# Antibody mutations against a Flavobacteriaceae chagasin-domain protein

The target is a proteinase inhibitor I42 chagasin domain-containing protein from Flavobacteriaceae.

Target sequence: MLSIGLVTIGCGRPITKNDNGRIIELSEDDVFTIKLKEPVQSEYEWSIVSKNNHIKLTEPIIRNDTDISTEFTFEFKTVGTGEDFLKLVYTNGPFIKDSFELRVIVGTIGRIEANER

Starting Fv, with heavy (HC) and light (LC) chains each numbered sequentially: VH: EVQLVESGGGLVQPGGSLRLSCAASGFNIGEQYTHWVRQAPGKGLEWVSAIRKGSNSTYYADSVKGRFTISRDNSKNTLYLQMNSLRAEDTAVYYCARETKEGGIIIYAMAVWGQGTLVTVSS VL: DIQMTQSPSSLSASVGDRVTITCQASQDILTVVNWYQQKPGKAPKLLIYDASKLYTGVPSRFSGSGSGTDFTFTISSLQPEDIATYYCQQNYDGQITFGQGTKVEIK

Co-folded model of the target and the binder:
Amino acid sequence: MLSIGLVTIGCGRPITKNDNGRIIELSEDDVFTIKLKEPVQSEYEWSIVSKNNHIKLTEPIIRNDTDISTEFTFEFKTVGTGEDFLKLVYTNGPFIKDSFELRVIVGTIGRIEANER
Amino acid sequence: EVQLVESGGGLVQPGGSLRLSCAASGFNIGEQYTHWVRQAPGKGLEWVSAIRKGSNSTYYADSVKGRFTISRDNSKNTLYLQMNSLRAEDTAVYYCARETKEGGIIIYAMAVWGQGTLVTVSS
Amino acid sequence: DIQMTQSPSSLSASVGDRVTITCQASQDILTVVNWYQQKPGKAPKLLIYDASKLYTGVPSRFSGSGSGTDFTFTISSLQPEDIATYYCQQNYDGQITFGQGTKVEIK
């Protein structure tokens, strides 16, 4: 209860639009996945617009089209301790239909042990 | 200092053609979304066209599709609007405009505008 | 195309009055609305973006709110230099469209 506003991701679960605006805390060399599902719109794409120093994509953004939806998958790996504000936008040129924000805090292995006495 | 300066407006007969220029300074035209917006005398603002940063993807209002072409020459740092098959209803002040960033993040809004150039289409 | 219906078309108010302008979108556009001020003979000037965010250098008497289809622009205390026409604008999808404008005058 006294933990500061930290929302942890369930083991193995991707982050979705329902997690927009949340804070996640990870260790160095952790991986996490964001999946964003949209109606079929061939001209729109989710993309990263933030500058991030502590997370990076591990592969190109995956776009998976079905008859009724398109799903965008982002695979990230944490790199070095610190904090990033991740911002994604769903755009077609000058048009913006949605945004997604996530605050990512990257800690060191053993850092919590040093502070717990 | 960031500036946009339009030129090339004037009087033209219906069915004629005109090319507008928008000279950019203080930034690279190819790195920003840029727009043409027009305003008929005594009327409101009407978006005309946009060109995507980093590519040749272009966007047009339905009222000008097939007649107007937006383009960019990065070596001259200049945006263009080629207007063909002009009609009386194309009479307006034409502005160029661009988006900007705050805190390193793109604002999807037209923050920088030129002074406008008048196009009059009349017999 | 998404239409933006702006109201009123004009208003007259005294210095110090609170002024409210509304804009209604023809469909849900989340918060993808910007507000501009245009003084006579001048280019438009961005005031508010993303429905409620104040652009750098814009006085704090200007504000915006709303989401979905209903958006409000407010001048908390009208100043003489606020004589202008105000426009809402959406860039959610399809076409960029502006409201028809609201002319604000001092009584």

All structures and binding effects here are computed, and none has been tested experimentally.

## Step 1: HC E99A + LC V32F

HC E99 in CDR-H3 grazes target P94, and LC V32 in CDR-L1 rests against target I96. The pair is predicted to be neutral, so the starting design remains the incumbent. LC F32 reaches target I96, K97 and D98, but HC A99 makes no steady contact and HC H35 loses target P94. Gains and losses may cancel.

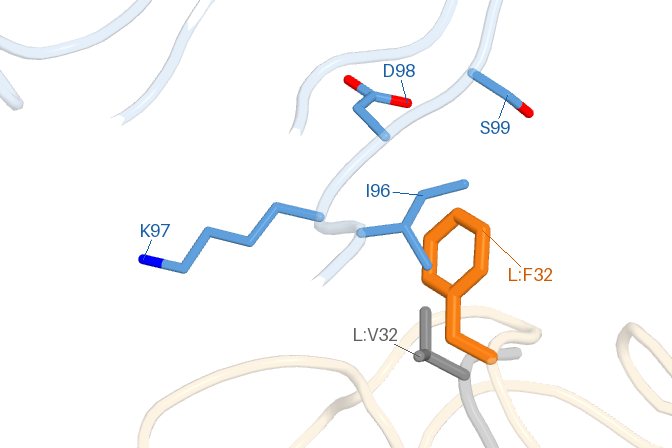
LC V32F near target I96, K97 and D98, with the old side chain gray, the new one orange and target residues blue. Dashes in these pictures mark polar contacts in a single prediction; the text goes by what most predictions agree on, which may be fewer bonds.

## Step 2: HC Y108R

HC Y108 in CDR-H3 lies against target T91, P94 and I96. With arginine, predicted binding is much weaker, and no reliable pose emerges. A flexible, charged side chain probably suits this largely nonpolar patch poorly.

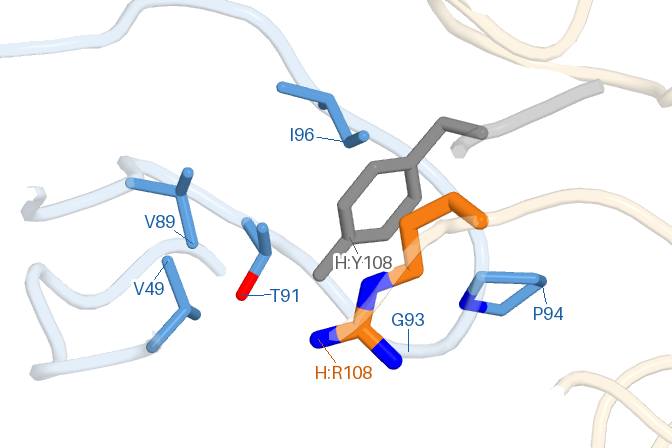
HC Y108R with target T91, P94 and I96.

## Step 3: HC Y108W

Tryptophan replaces the same tyrosine over target T91, P94 and I96. Predicted binding is about the same, and the tyrosine stays. HC W108 keeps those contacts and adds target V89, suggesting that a broad aromatic face matters more than the hydroxyl.

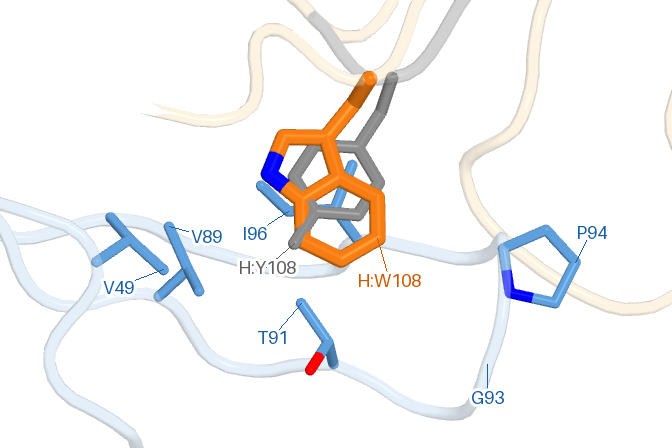
HC Y108W with target V89, T91, P94 and I96.

## Step 4: LC V32N

LC V32, which contacts target I96, becomes a polar residue of similar size. The calculation strongly disfavors this and yields no dependable pose. Since phenylalanine was tolerated in the first step's pair, nonpolar character probably matters more here than size.

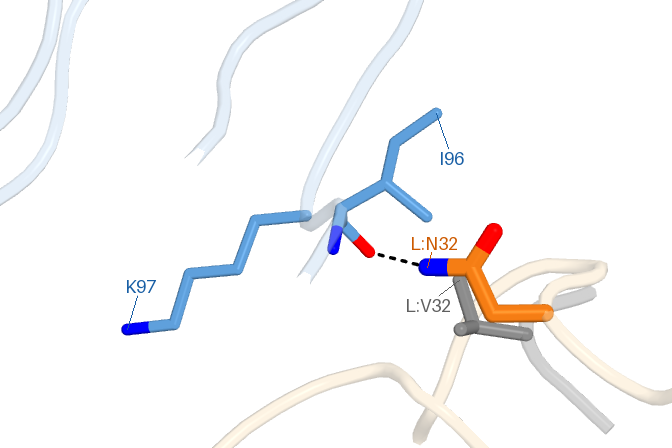
LC V32N with target I96 and K97.

## Step 5: HC H35W

HC H35 in CDR-H1 sits against target P94. The mutation is predicted to be neutral and is not kept. Tryptophan meets the same proline and gains no other partner, so its extra bulk apparently adds little.

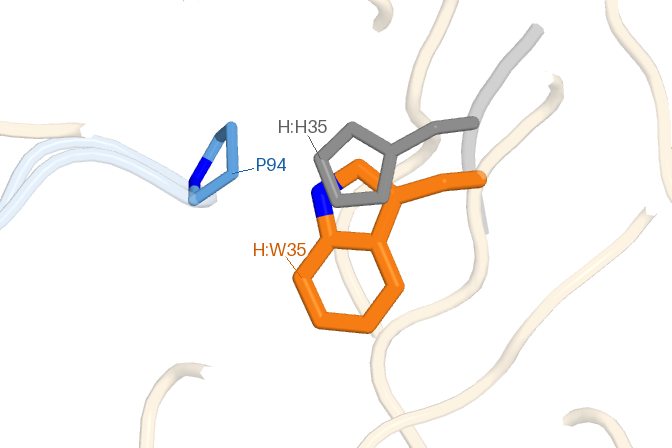
HC H35W with target P94.

## Step 6: HC Y108L

Leucine takes the place of the ring covering target T91, P94 and I96. Predicted binding is weaker, and the pose is uncertain. Alongside the arginine and tryptophan results, this suggests that hydrophobicity alone is insufficient and the patch needs a wide, flat ring.

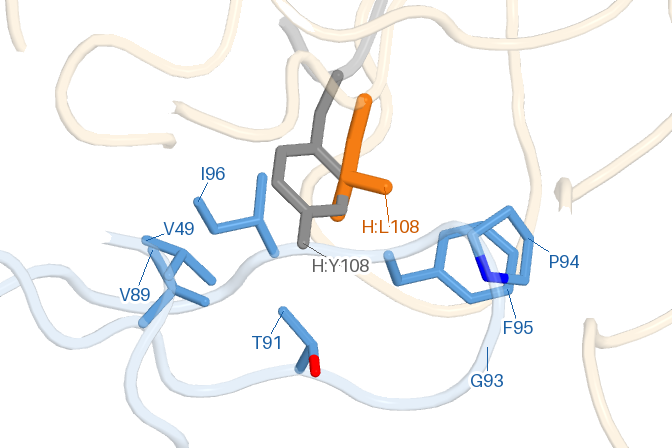
HC Y108L with target T91, P94 and I96.

## Step 7: LC Q95S

LC Q95 in CDR-L3 only brushes target F95. The calculation favors serine, and this design becomes the incumbent. The local contact stays marginal, but HC R52 gains a salt bridge and a backbone hydrogen bond with target E43. LC Y92 gains a hydrogen bond to the backbone of target K97, while LC D93 loses its salt bridge to that lysine. The benefit may be indirect, with the smaller residue letting the loops settle differently.

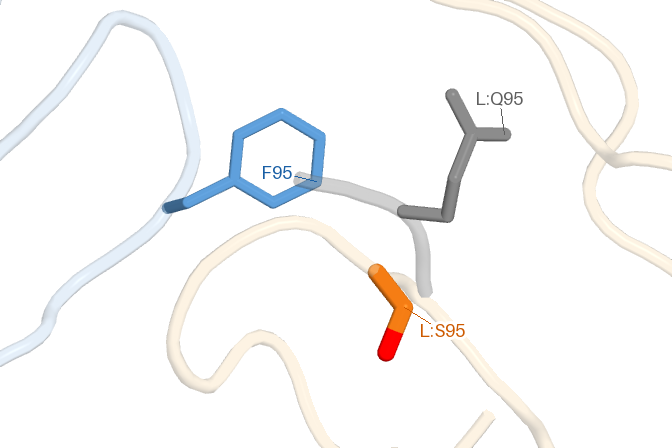
LC Q95S with target F95.

## Step 8: LC D50T

In the incumbent, LC D50 of CDR-L2 forms a salt bridge with target K87. Threonine is predicted to be strongly deleterious. It hardly reaches the lysine, and a new contact between HC I105 and target S50 does not compensate. Losing the charge pair is the likely cause.

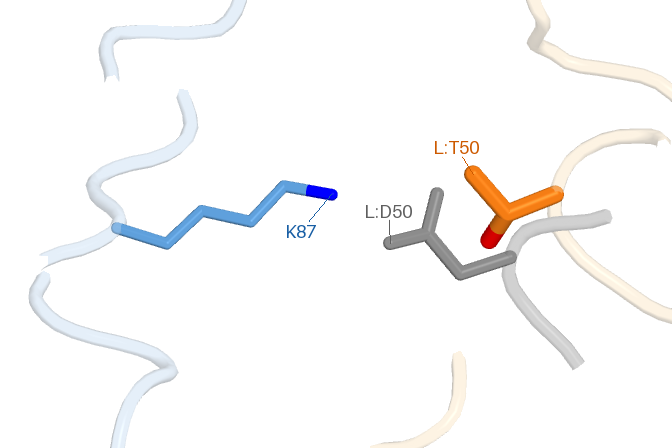
LC D50T with target K87.

## Step 9: HC E99H + LC Y92F

HC E99 has only a glancing contact with target P94. LC Y92 in CDR-L3 lies against target K97 and hydrogen-bonds to its backbone. Predicted binding is stronger, and both mutations join the incumbent. HC H99 now packs against the proline, while LC F92 keeps the lysine contact without the hydrogen bond. A ring may suit the proline better than a carboxylate does, but neither mutation is tested alone, so the credit belongs to the pair.

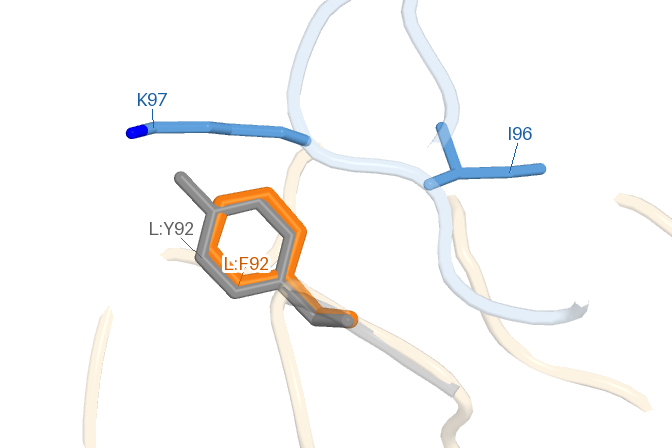
LC Y92F with target I96 and K97.

## Step 10: HC I106V

HC I106 in CDR-H3 makes slight contact with target V49. The calculation shows no preference, so isoleucine stays. Valine is just as peripheral, which suggests that the deleted methyl group contributes little.

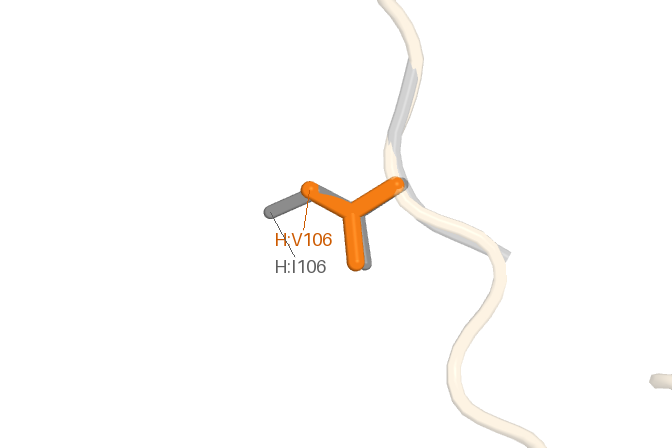
HC I106V, with no target residue near enough to be drawn.

## Step 11: LC D50W

A large aromatic residue replaces the aspartate paired with target K87. The mutation is disfavored by the calculation. LC W50 contacts target V49 and K87, but HC Y108 loses target V49 and HC R52 loses its salt bridge to target E43. As with threonine, an uncharged side chain seems unable to replace the charge pair.

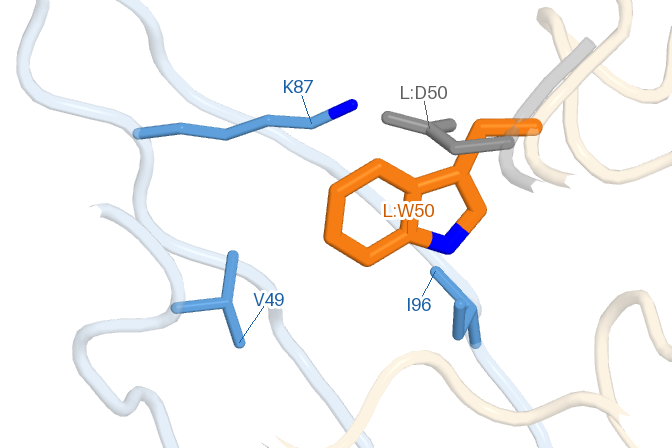
LC D50W with target V49, K87 and I96.

## Step 12: LC I96K

LC I96 in CDR-L3 nestles against target F95. Lysine makes predicted binding much weaker and leaves no trustworthy pose. Burying a charge beside the phenyl ring is probably costly.

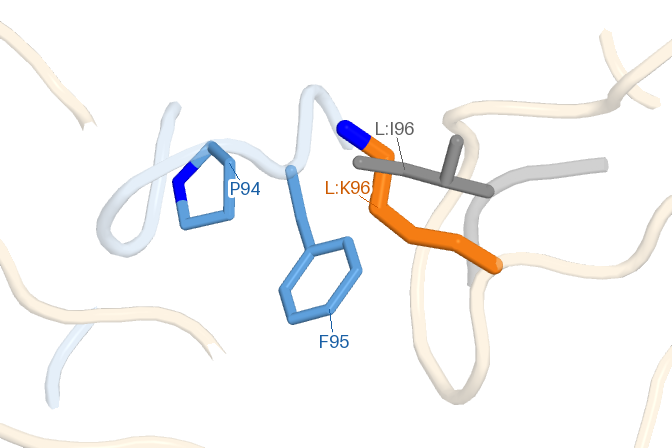
LC I96K with target P94 and F95.

## Step 13: HC Y59F + LC D93Y

HC Y59 in CDR-H2 hydrogen-bonds to target N92 and covers target P94 and F95. LC D93 in CDR-L3 contacts target K97 and shares a backbone hydrogen bond with target I96. Together the mutations are predicted to be deleterious and are dropped. HC F59 packs along target N92 through F95 without the hydrogen bond, and LC Y93 keeps the aspartate's contacts and adds target Y44. HC R52 loses its salt bridge to target E43. The polar losses may outweigh the added packing, though neither mutation can be singled out.

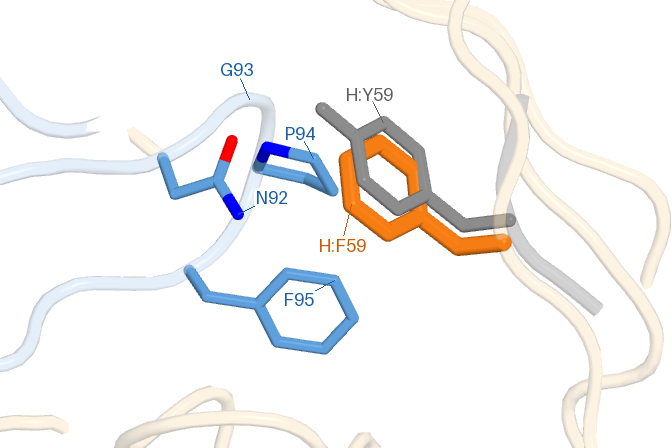
HC Y59F with target N92, G93, P94 and F95.

## Step 14: LC G94Y

LC G94 in CDR-L3 lies at the fringe of target F95. Predicted binding is essentially unchanged, and glycine stays. Tyrosine makes no closer contact, so its ring probably finds nothing useful to cover.

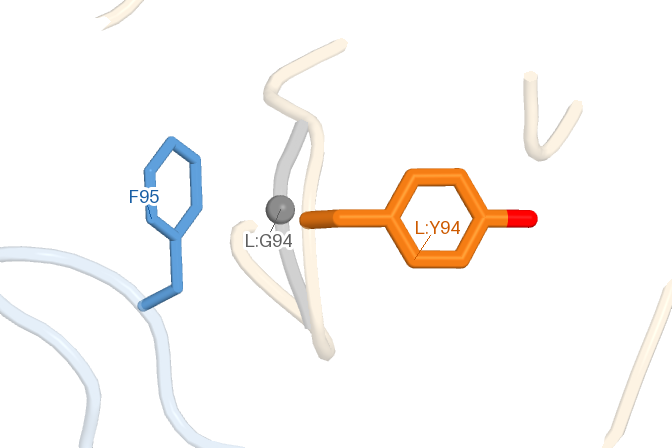
LC G94Y with target F95.

## Step 15: HC Y33N

HC Y33 in CDR-H1 rests on target G93 and P94. Asparagine is predicted to be beneficial and enters the incumbent. It keeps both contacts and adds a hydrogen bond to the backbone of target G93. HC R52 gains a salt bridge with target E45, and HC Y59 gains packing on target N92 and G93, while HC I105 loses target V49. A compact amide may suit the exposed glycine backbone and let its neighbors approach.

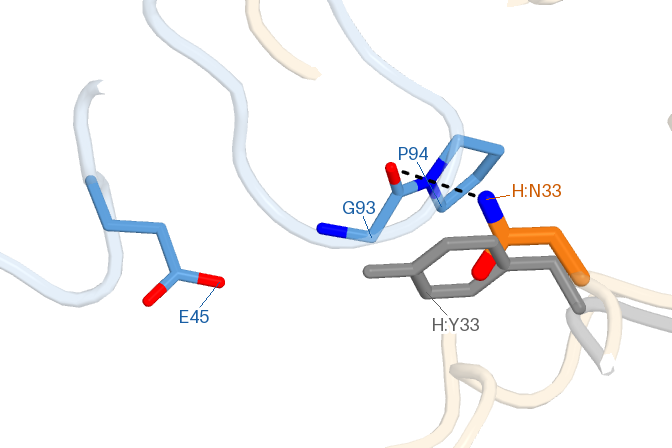
HC Y33N with target E45, G93 and P94.

## The resulting design

The best design carries HC Y33N + HC E99H + LC Y92F + LC Q95S. Its predicted binding is much stronger than that of the starting Fv, and its interface is modeled with confidence.

Final sequence: VH: EVQLVESGGGLVQPGGSLRLSCAASGFNIGEQNTHWVRQAPGKGLEWVSAIRKGSNSTYYADSVKGRFTISRDNSKNTLYLQMNSLRAEDTAVYYCARHTKEGGIIIYAMAVWGQGTLVTVSS VL: DIQMTQSPSSLSASVGDRVTITCQASQDILTVVNWYQQKPGKAPKLLIYDASKLYTGVPSRFSGSGSGTDFTFTISSLQPEDIATYYCQQNFDGSITFGQGTKVEIK

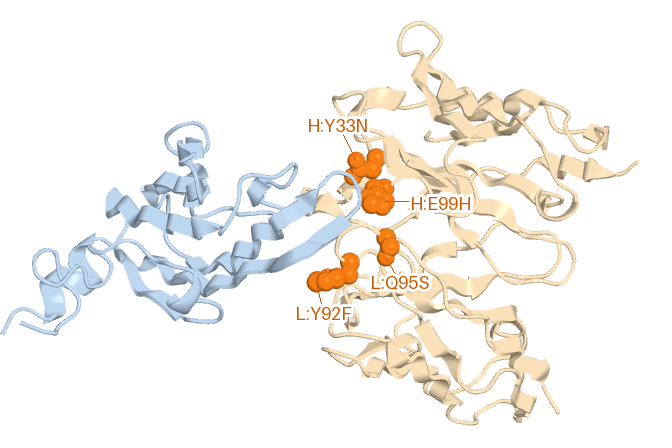
The whole final complex, with the target pale blue, the binder pale orange and side chains that differ from the start as orange spheres.

## What the predictions favor on this target

The interface centers on the target segment from N92 to K97, especially P94, F95 and I96. The predictions favor a large aromatic at HC 108, spanning target T91, P94 and I96, and nonpolar side chains at LC 32 and LC 96, against target I96 and F95 respectively. Histidines at HC 35 and HC 99 contact target P94, though the support for HC H99 is shared with LC F92.

Around that core, the calculation favors specific polar partners: aspartate at LC 50 for target K87 and asparagine at HC 33 for the backbone of target G93. Serine is preferred to glutamine at LC 95. HC R52, which pairs with target E43 and E45, and LC N91, which hydrogen-bonds to the backbone of target P94 and I96, look worth preserving, although neither was varied.

The predictions argue against charged or polar replacements in the nonpolar core, leucine at HC 108, removal of the LC 50 charge, and the combination HC Y59F + LC D93Y. Extra bulk at HC 35, HC 108 or LC 94 is tolerated but brings no predicted gain.